A binder at this site on the MoaD/ThiS family protein from Alphaproteobacteria faces a surface of mixed chemistry. Leucines from helices and a strand lie among charged side chains, next to a loop of small residues that offers little besides its backbone. The problem is to cover the nonpolar parts without leaving polar groups buried and unpaired. All structures and outcomes described here are computed, and no affinity has been measured.

Target sequence: MKILFFGRLADSLGRELELDVPETGCTVAELRGRLAGAVSSPGVRACIDRVIVADSARVLPHHEVAFVPPLSGG

Starting nanobody sequence: QVQLQESGGGTVQPGGSLKLSCSAAPESGSSIAAMGWFRQAPGQEREFVAGIFWGNGDTYYADSVKGRFTISRDNAMNAVYLQMNSVKAEDTAVYYCAALLRRRSGGTTRVQNYWGQGTQVTVSS

Computed backbone of the complex, before any changes:
């Protein structure tokens, strides 16, 4: 699975990483844990194919998932 | 095969302090991208506690622990620490160390997460 990072997440992790996920997929919540908490700070949103999704949403290995930090200064 | 070695768990009184430690032994050709701490109380889902990015050292925390817990690292030892201050009964849990490791594969940077076995923290009240 390709994972994209924006804002300060990209500064820390790079713009793009690849992570192995099961062929049956996982939830966004499970995906955050598979990144060892790197995207688990409050307000970091997940997008699948450019659509904001809830942590209960399911991801598959062919999806492109992006993590977006909260608005700074907010 | 990457192993995370956790230590420092135990019993602490409310308002007290405890320090957890975790060290990683990355395989040749891999590097640490981030490390962090999660916790799980009986009957609860595992929850994020704190993390640190390995490149720049930036830290981040769950709201429930901000101002009370401090994550830090020793870059040379591949170690991460969680200083727990002003502990509450709600902090009682098994604390798990987590690590995100990078490795290069065909011009792509791949990552894999690793978990420790957990260390019990009990806040007696």

Residues are numbered sequentially along each chain, without an antibody numbering scheme. In the starting model, the binder's CDR2 meets target Ser12 and Leu13 and, with help from the framework, covers the loop from Ala36 to Pro42. CDR3 runs along the target strand from Leu17 to Leu19 and reaches Arg34 and Leu35. Each design makes replacements in the binder and is compared with the parent sequence, meaning the best so far.

Tyr60Phe, Ala98Tyr, Thr109Leu and Asn113Glu: predicted binding deteriorates sharply versus the starting sequence. No reliable complex emerges. In the parent, Tyr60 of CDR2 hydrogen bonds to the backbone of target Gly37, while CDR3 residues Ala98, Thr109 and Asn113 touch target Ala36, Leu17 and Arg34, respectively. Phenylalanine lacks the bonding hydroxyl and tyrosine may crowd position 98, but no single replacement can be blamed.

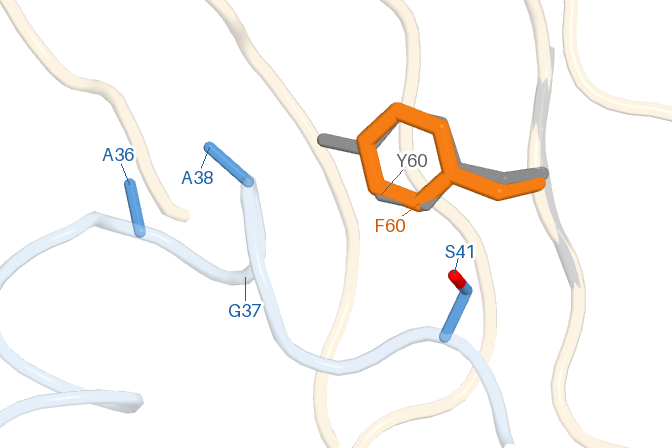
Tyr60Phe laid onto the parent's pose near target Gly37, Ala38 and Ser41, with the old side chain gray, the new one orange and target residues blue. Here and below, any dashes link polar atoms that lie close in one sampled model; the text follows the consensus of the predictions, so the two can differ.

Following Phe53Tyr, the target is predicted to be bound better than by the parent sequence. This CDR2 ring still rests against target Ser12, Leu13 and Ala38, and now also hydrogen bonds to the Ala38 backbone. The gain probably comes from the hydroxyl finding a polar partner without disturbing the packing. Tyr53 is carried forward.

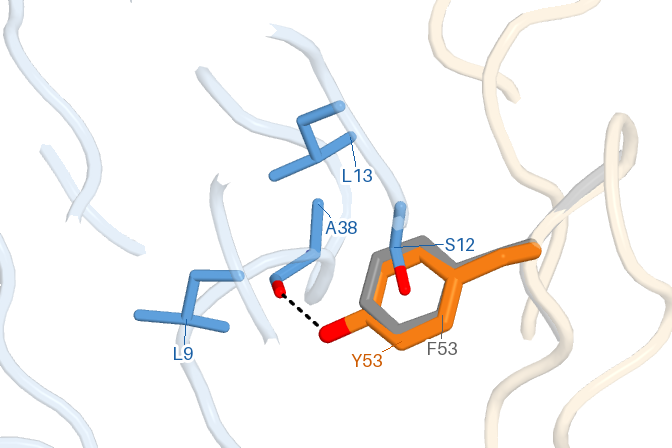
Phe53Tyr with target Leu9, Ser12, Leu13 and Ala38.

For the variant with Thr108Phe, Thr109Ile, Val111Glu and Asn113Leu, the computed strength of binding shrinks greatly. The model cannot place this binder with confidence. In the parent, Thr109 and Val111 pair their backbones with target Glu18, and Val111 lies against target Leu17 and Leu19. A carboxylate beside those leucines is a plausible liability, although the other CDR3 replacements may contribute.

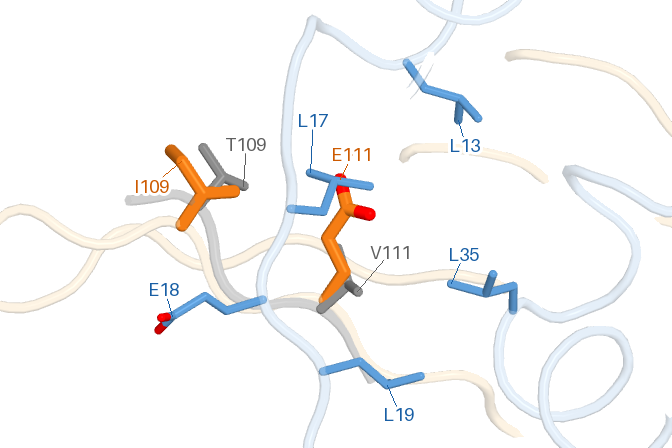
Val111Glu and Thr109Ile laid onto the parent's pose near target Leu17, Glu18 and Leu19.

The modelled interaction between the target and the Tyr60Ala variant suffers severely, and no dependable pose remains. Alanine removes both the ring that covers target Gly37, Ala38 and Ser41 and the hydrogen bond to the Gly37 backbone. Because glycine leaves the main chain accessible, a flat ring with a polar tip seems well suited here. This single replacement shows that Tyr60 matters, without separating ring from hydroxyl.

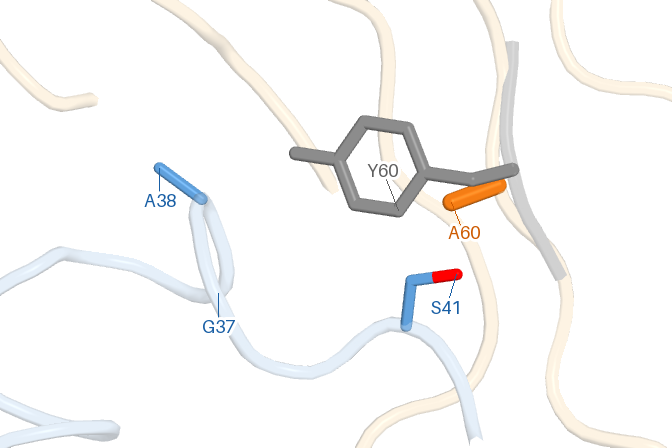
Tyr60Ala laid onto the parent's pose near target Gly37, Ala38 and Ser41.

With Asn113Ser, the predicted hold of the binder on the target tightens. Serine keeps this CDR3 position against target Arg34 and Ala36 and adds a hydrogen bond to the Arg34 backbone. The shorter side chain may fit better at the end of the helix, apparently outweighing the loss of packing between binder Arg110 and target Glu18. Ser113 joins Tyr53 in the parent sequence.

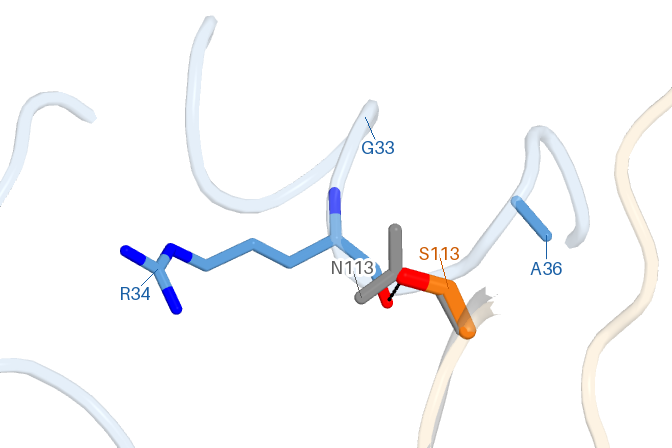
Asn113Ser with target Gly33, Arg34 and Ala36.

Arg104Val: predicted binding holds steady versus the parent sequence. Neither side chain at this CDR3 position stays in contact with the target, which probably explains why the charge is dispensable. Binder Trp115 loses its contact with target Gly33 at no evident cost. The replacement is not adopted.

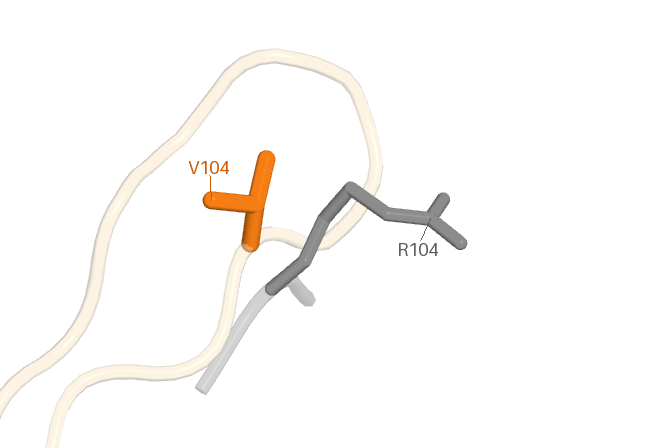
Arg104Val, with no target residue close enough to be drawn.

Following Gly55Arg, the target is expected to be bound about as well as by the parent sequence. Glycine at this CDR2 position makes no lasting contact, whereas arginine hydrogen bonds to the backbone of target Asp11. Meanwhile, binder Thr108 loses its packing against target Glu18. That loss, or the cost of ordering a long side chain, may cancel the new bond, and Gly55 stays.

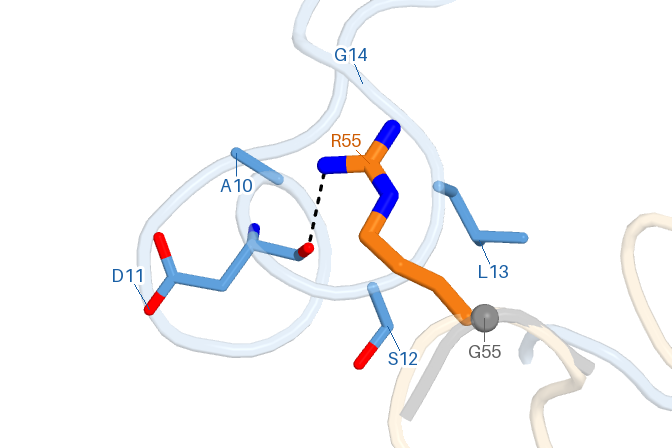
Gly55Arg with the target segment from Ala10 to Gly14.

For the Ser30Tyr variant, the computed strength of binding persists. This CDR1 position has no steady contact as either serine or tyrosine, so the ring appears to have nothing to cover. The parent sequence is retained.

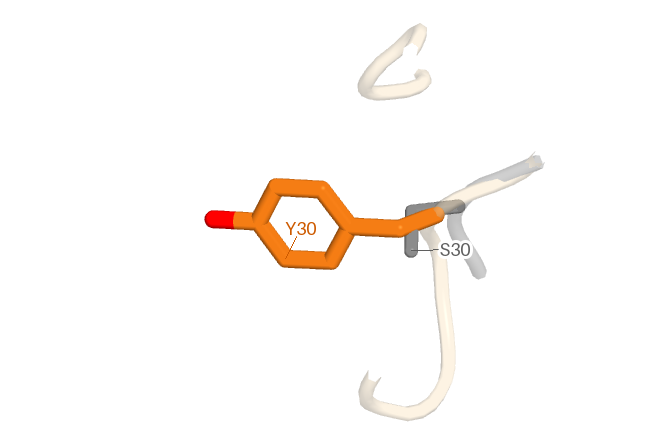
Ser30Tyr, with no target residue near enough to be shown.

The predicted interaction between the target and the Val111Ile variant suffers greatly. Isoleucine preserves the backbone pairing with target Glu18 and the packing against Leu17 and Leu19, and it also reaches Leu35. Elsewhere, however, binder Asp63, Ser113 and Trp115 lose their packing against target Pro42, Arg34 and Gly33, respectively. The extra methylene may act as a wedge, gaining a local contact at the expense of the wider fit.

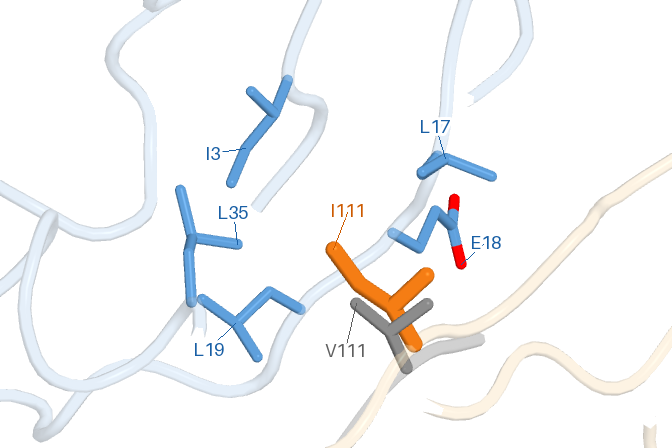
Val111Ile with target Ile3, Leu17, Glu18, Leu19 and Leu35.

With Tyr53Ser, Tyr60Phe, Thr108Asn and Thr109Ala, the modelled hold on the target loosens drastically. No credible pose is found. The design removes the ring at position 53 and the hydroxyl at position 60, altering both tyrosines that bond to the backbone of target Gly37 and Ala38. It also changes the threonines beside target Leu17 and Glu18, so the cost cannot be apportioned.

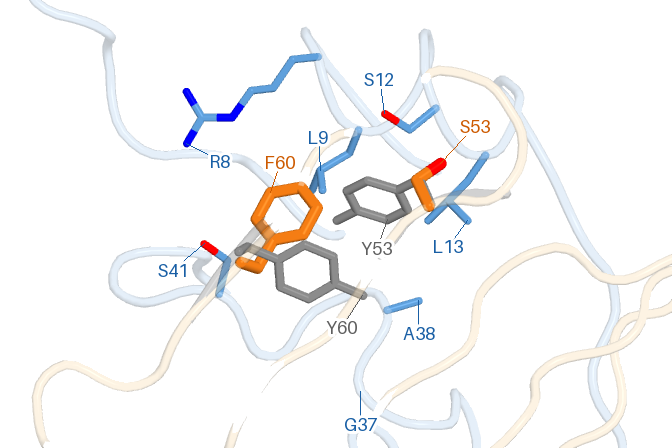
Tyr60Phe and Tyr53Ser laid onto the parent's pose near target Ser12, Leu13, Gly37, Ala38 and Ser41.

Leu100Arg: predicted binding deteriorates steeply versus the parent sequence. In the parent, this CDR3 leucine lies against target Leu35, whereas the variant has no trustworthy pose. A charged guanidinium group is costly to remove from water and probably finds no compensation on this nonpolar patch.

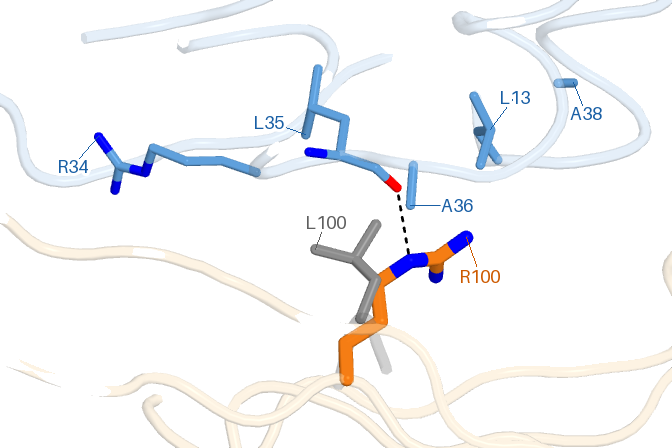
Leu100Arg with target Leu13, Arg34, Leu35, Ala36 and Ala38.

Following Ala34Phe, Tyr53Phe, Ala98Trp and Val111Asn, the target is predicted to be bound far worse than by the parent sequence. The complex cannot be modelled with confidence. Large rings replace binder alanines close to target Ala38 and Ala36, the Tyr53 hydroxyl is removed, and an amide is introduced where valine met the strand leucines. Phe53 is tolerated in the starting design, so crowding or polar mismatch at the other positions seems the likelier cause.

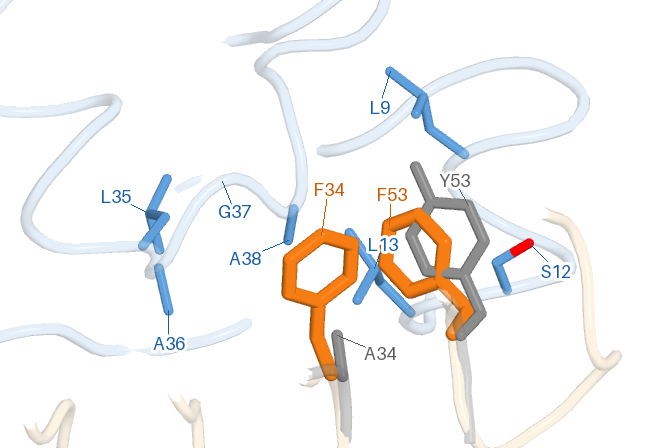
Tyr53Phe and Ala34Phe laid onto the parent's pose near target Ser12, Leu13 and Leu35 to Ala38.

For the variant with Leu100Met, Arg102Lys, Arg110Ile and Val111Gly, the expected strength of binding shrinks. Methionine keeps the contact with target Leu35 and extends to Leu17 and Ala38, while lysine only grazes Leu13. Isoleucine gives up the salt bridges to target Glu18 and Asp20, and glycine retains the backbone pairing but no longer packs against the strand leucines. Binder Asp63 and Ser113 also lose packing. Together, these losses appear to outweigh whatever methionine adds.

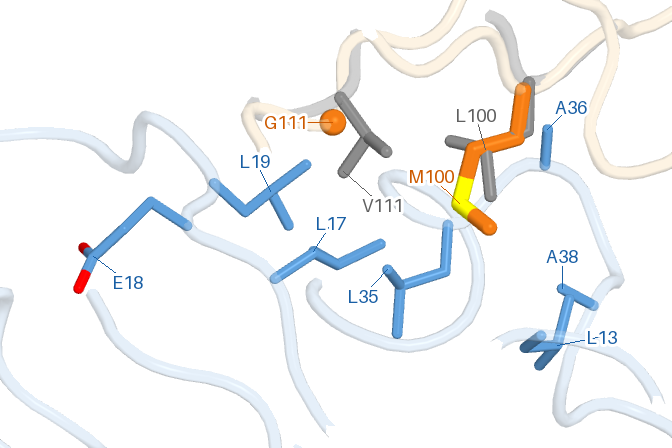
Leu100Met and Val111Gly with target Leu17, Glu18, Leu19, Leu35 and Ala38.

The computed interaction between the target and the Arg102Leu variant suffers heavily, leaving no reliable pose. In the parent, this CDR3 arginine only brushes target Ser12 and Leu13, so its contacts do not explain an effect of this size. Its length or polarity may help at the helix end or support the shape of CDR3.

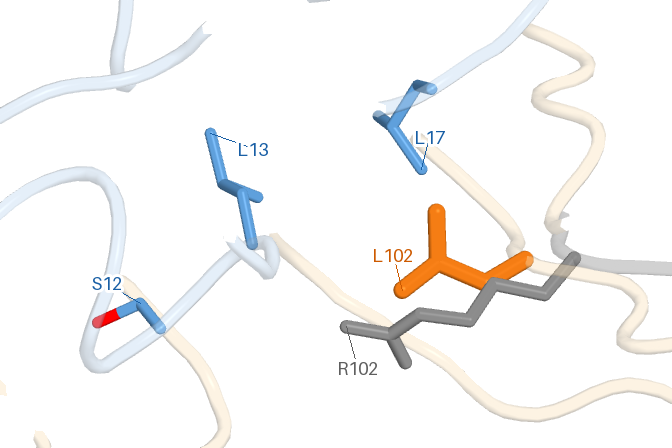
Arg102Leu with target Ser12, Leu13 and Leu17.

With Asp58Asn, Ala99Leu, Thr108Val and Val111Ala, the predicted hold on the target tightens. Position 58 in CDR2 stays out of contact, position 99 still only grazes target Ala36, and Val108 lies against target Glu18 as threonine did. Ala111 gives up target Leu19 but keeps Leu17 and the backbone pairing with Glu18. A smaller residue may let CDR3 settle against the strand, consistent with the isoleucine result, but its contribution is not isolated. All four replacements enter the parent sequence.

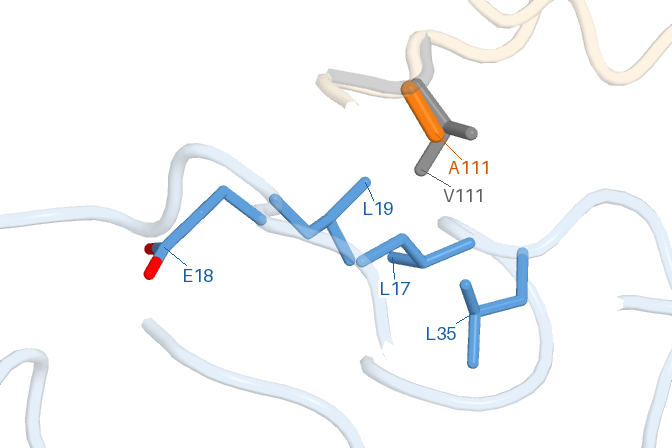
Val111Ala with target Leu17, Glu18, Leu19 and Leu35.

Tyr53His, Tyr60Phe, Ala98Ile and Arg102His: predicted binding deteriorates markedly versus the parent sequence. The binder shifts, and its hydrogen bonds to the backbone of target Ala38 and Gly37 disappear, as does one that Arg102 makes to the Leu13 backbone in the current parent. Ile98 meets target Arg34 instead of Ala36, and framework Phe38 leaves the target loop. New bonds from His53 to the target Ser12 backbone and from Gln112 to target Asp20 evidently do not compensate.

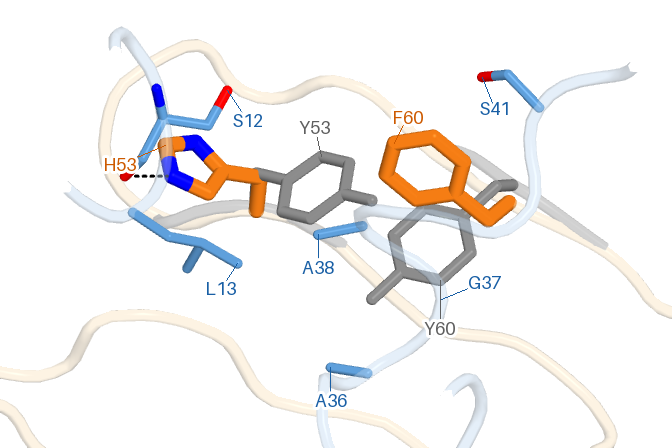
Tyr53His and Tyr60Phe, with the old binder laid onto the new pose near target Ser12, Leu13, Gly37 and Ala38.

Following Ala33Leu, the target is expected to be bound worse than by the parent sequence. Alanine at this CDR1 position lightly touches target Leu13, and leucine adds only a glancing contact with Leu17. Binder Arg102 loses its hydrogen bond to the Leu13 backbone, suggesting that the added bulk disturbs neighbouring residues.

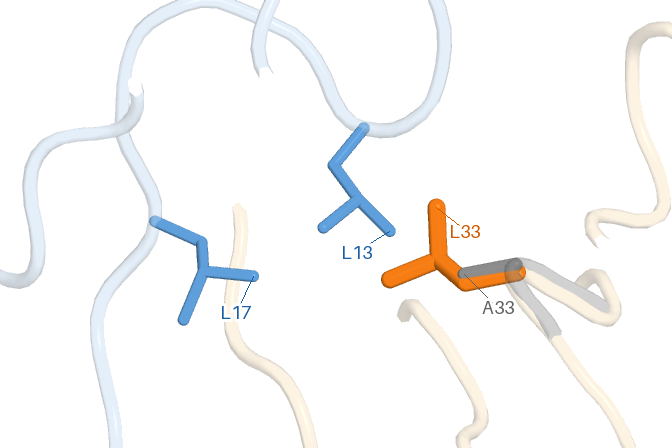
Ala33Leu with target Leu13 and Leu17.

For the Ala33Val variant, the predicted strength of binding shrinks substantially. Valine skims target Leu13 just as alanine does, so the contacts offer no explanation. Branching close to the backbone may be hard to accommodate here, which would fit valine faring worse than the larger leucine.

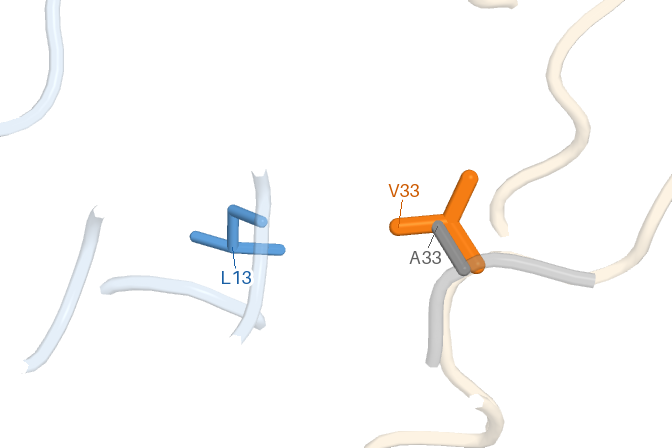
Ala33Val with target Leu13.

The modelled interaction between the target and the variant with Ala33Met, Leu100Thr, Arg102Gln and Arg110Pro suffers badly. In a shifted pose, Met33 reaches target Leu17 and Leu35, while Thr100 bonds to the Arg34 backbone instead of covering Leu35. The Arg102 hydrogen bond and the Arg110 salt bridge to target Asp20 are gone, and framework Phe38 and Phe48 leave target Gly37. New salt bridges from binder Glu45 and Arg46 to target Arg58 and Glu30, respectively, seem a poor exchange.

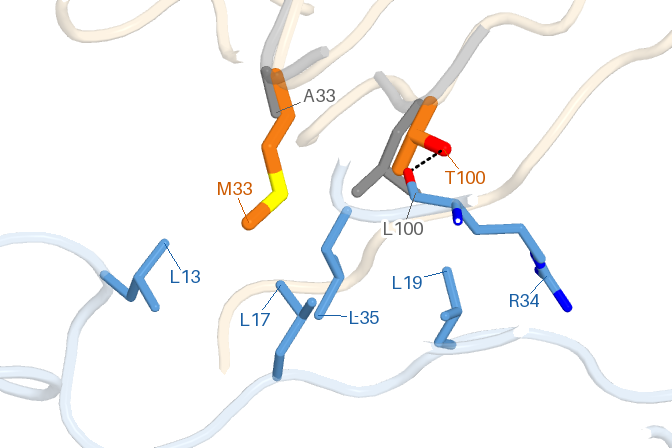
Leu100Thr and Ala33Met, with the old binder laid onto the new pose near target Leu17, Arg34 and Leu35.

The best design overall carries Phe53Tyr, Asp58Asn, Ala99Leu, Thr108Val, Val111Ala and Asn113Ser. It is predicted to bind far better than the starting nanobody, and its interface is modelled with confidence.

Final sequence: QVQLQESGGGTVQPGGSLKLSCSAAPESGSSIAAMGWFRQAPGQEREFVAGIYWGNGNTYYADSVKGRFTISRDNAMNAVYLQMNSVKAEDTAVYYCALLLRRRSGGVTRAQSYWGQGTQVTVSS

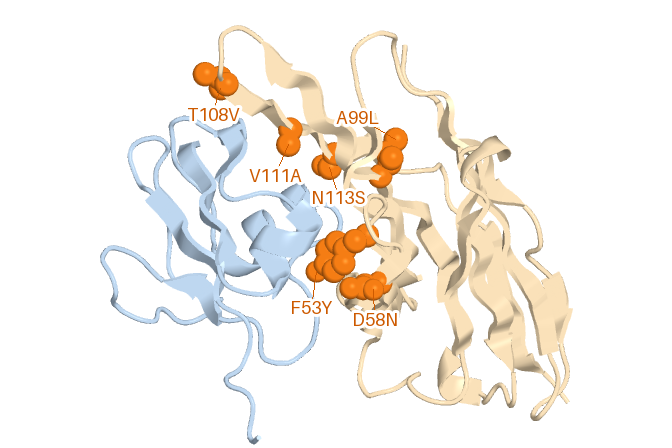
The whole final complex, with the target pale blue, the binder pale orange and side chains that differ from the start as orange spheres.

For this target, the predictions favor close packing combined with hydrogen bonds to its backbone. Binder Tyr53 and Tyr60 supply both at target Ala38 and Gly37, and the small, polar Ser113 does so at target Arg34. Framework Phe38 and Phe48 and the compact Ala98 complete the cover of the target loop. Position 100 favors a nonpolar side chain against target Leu35, and position 102 favors arginine beside target Leu13. Along the strand, the best model pairs the backbones of binder residues 109 and 111 with target Glu18, uses a small nonpolar residue at 111, and sets Arg110 against target Asp20.

The predictions disfavor stripping Tyr60 of its side chain, placing arginine at 100 or leucine at 102, and enlarging Ala33 or position 111 beyond valine and alanine's respective limits: 33 fares best as alanine, and isoleucine at 111 appears too large. Bulky residues at 98 also fare poorly, though only in combination with other replacements. The replacements tried at 30, 55 and 104 bring no predicted benefit, and an added contact appears worthwhile only when the rest of the interface stays largely in place.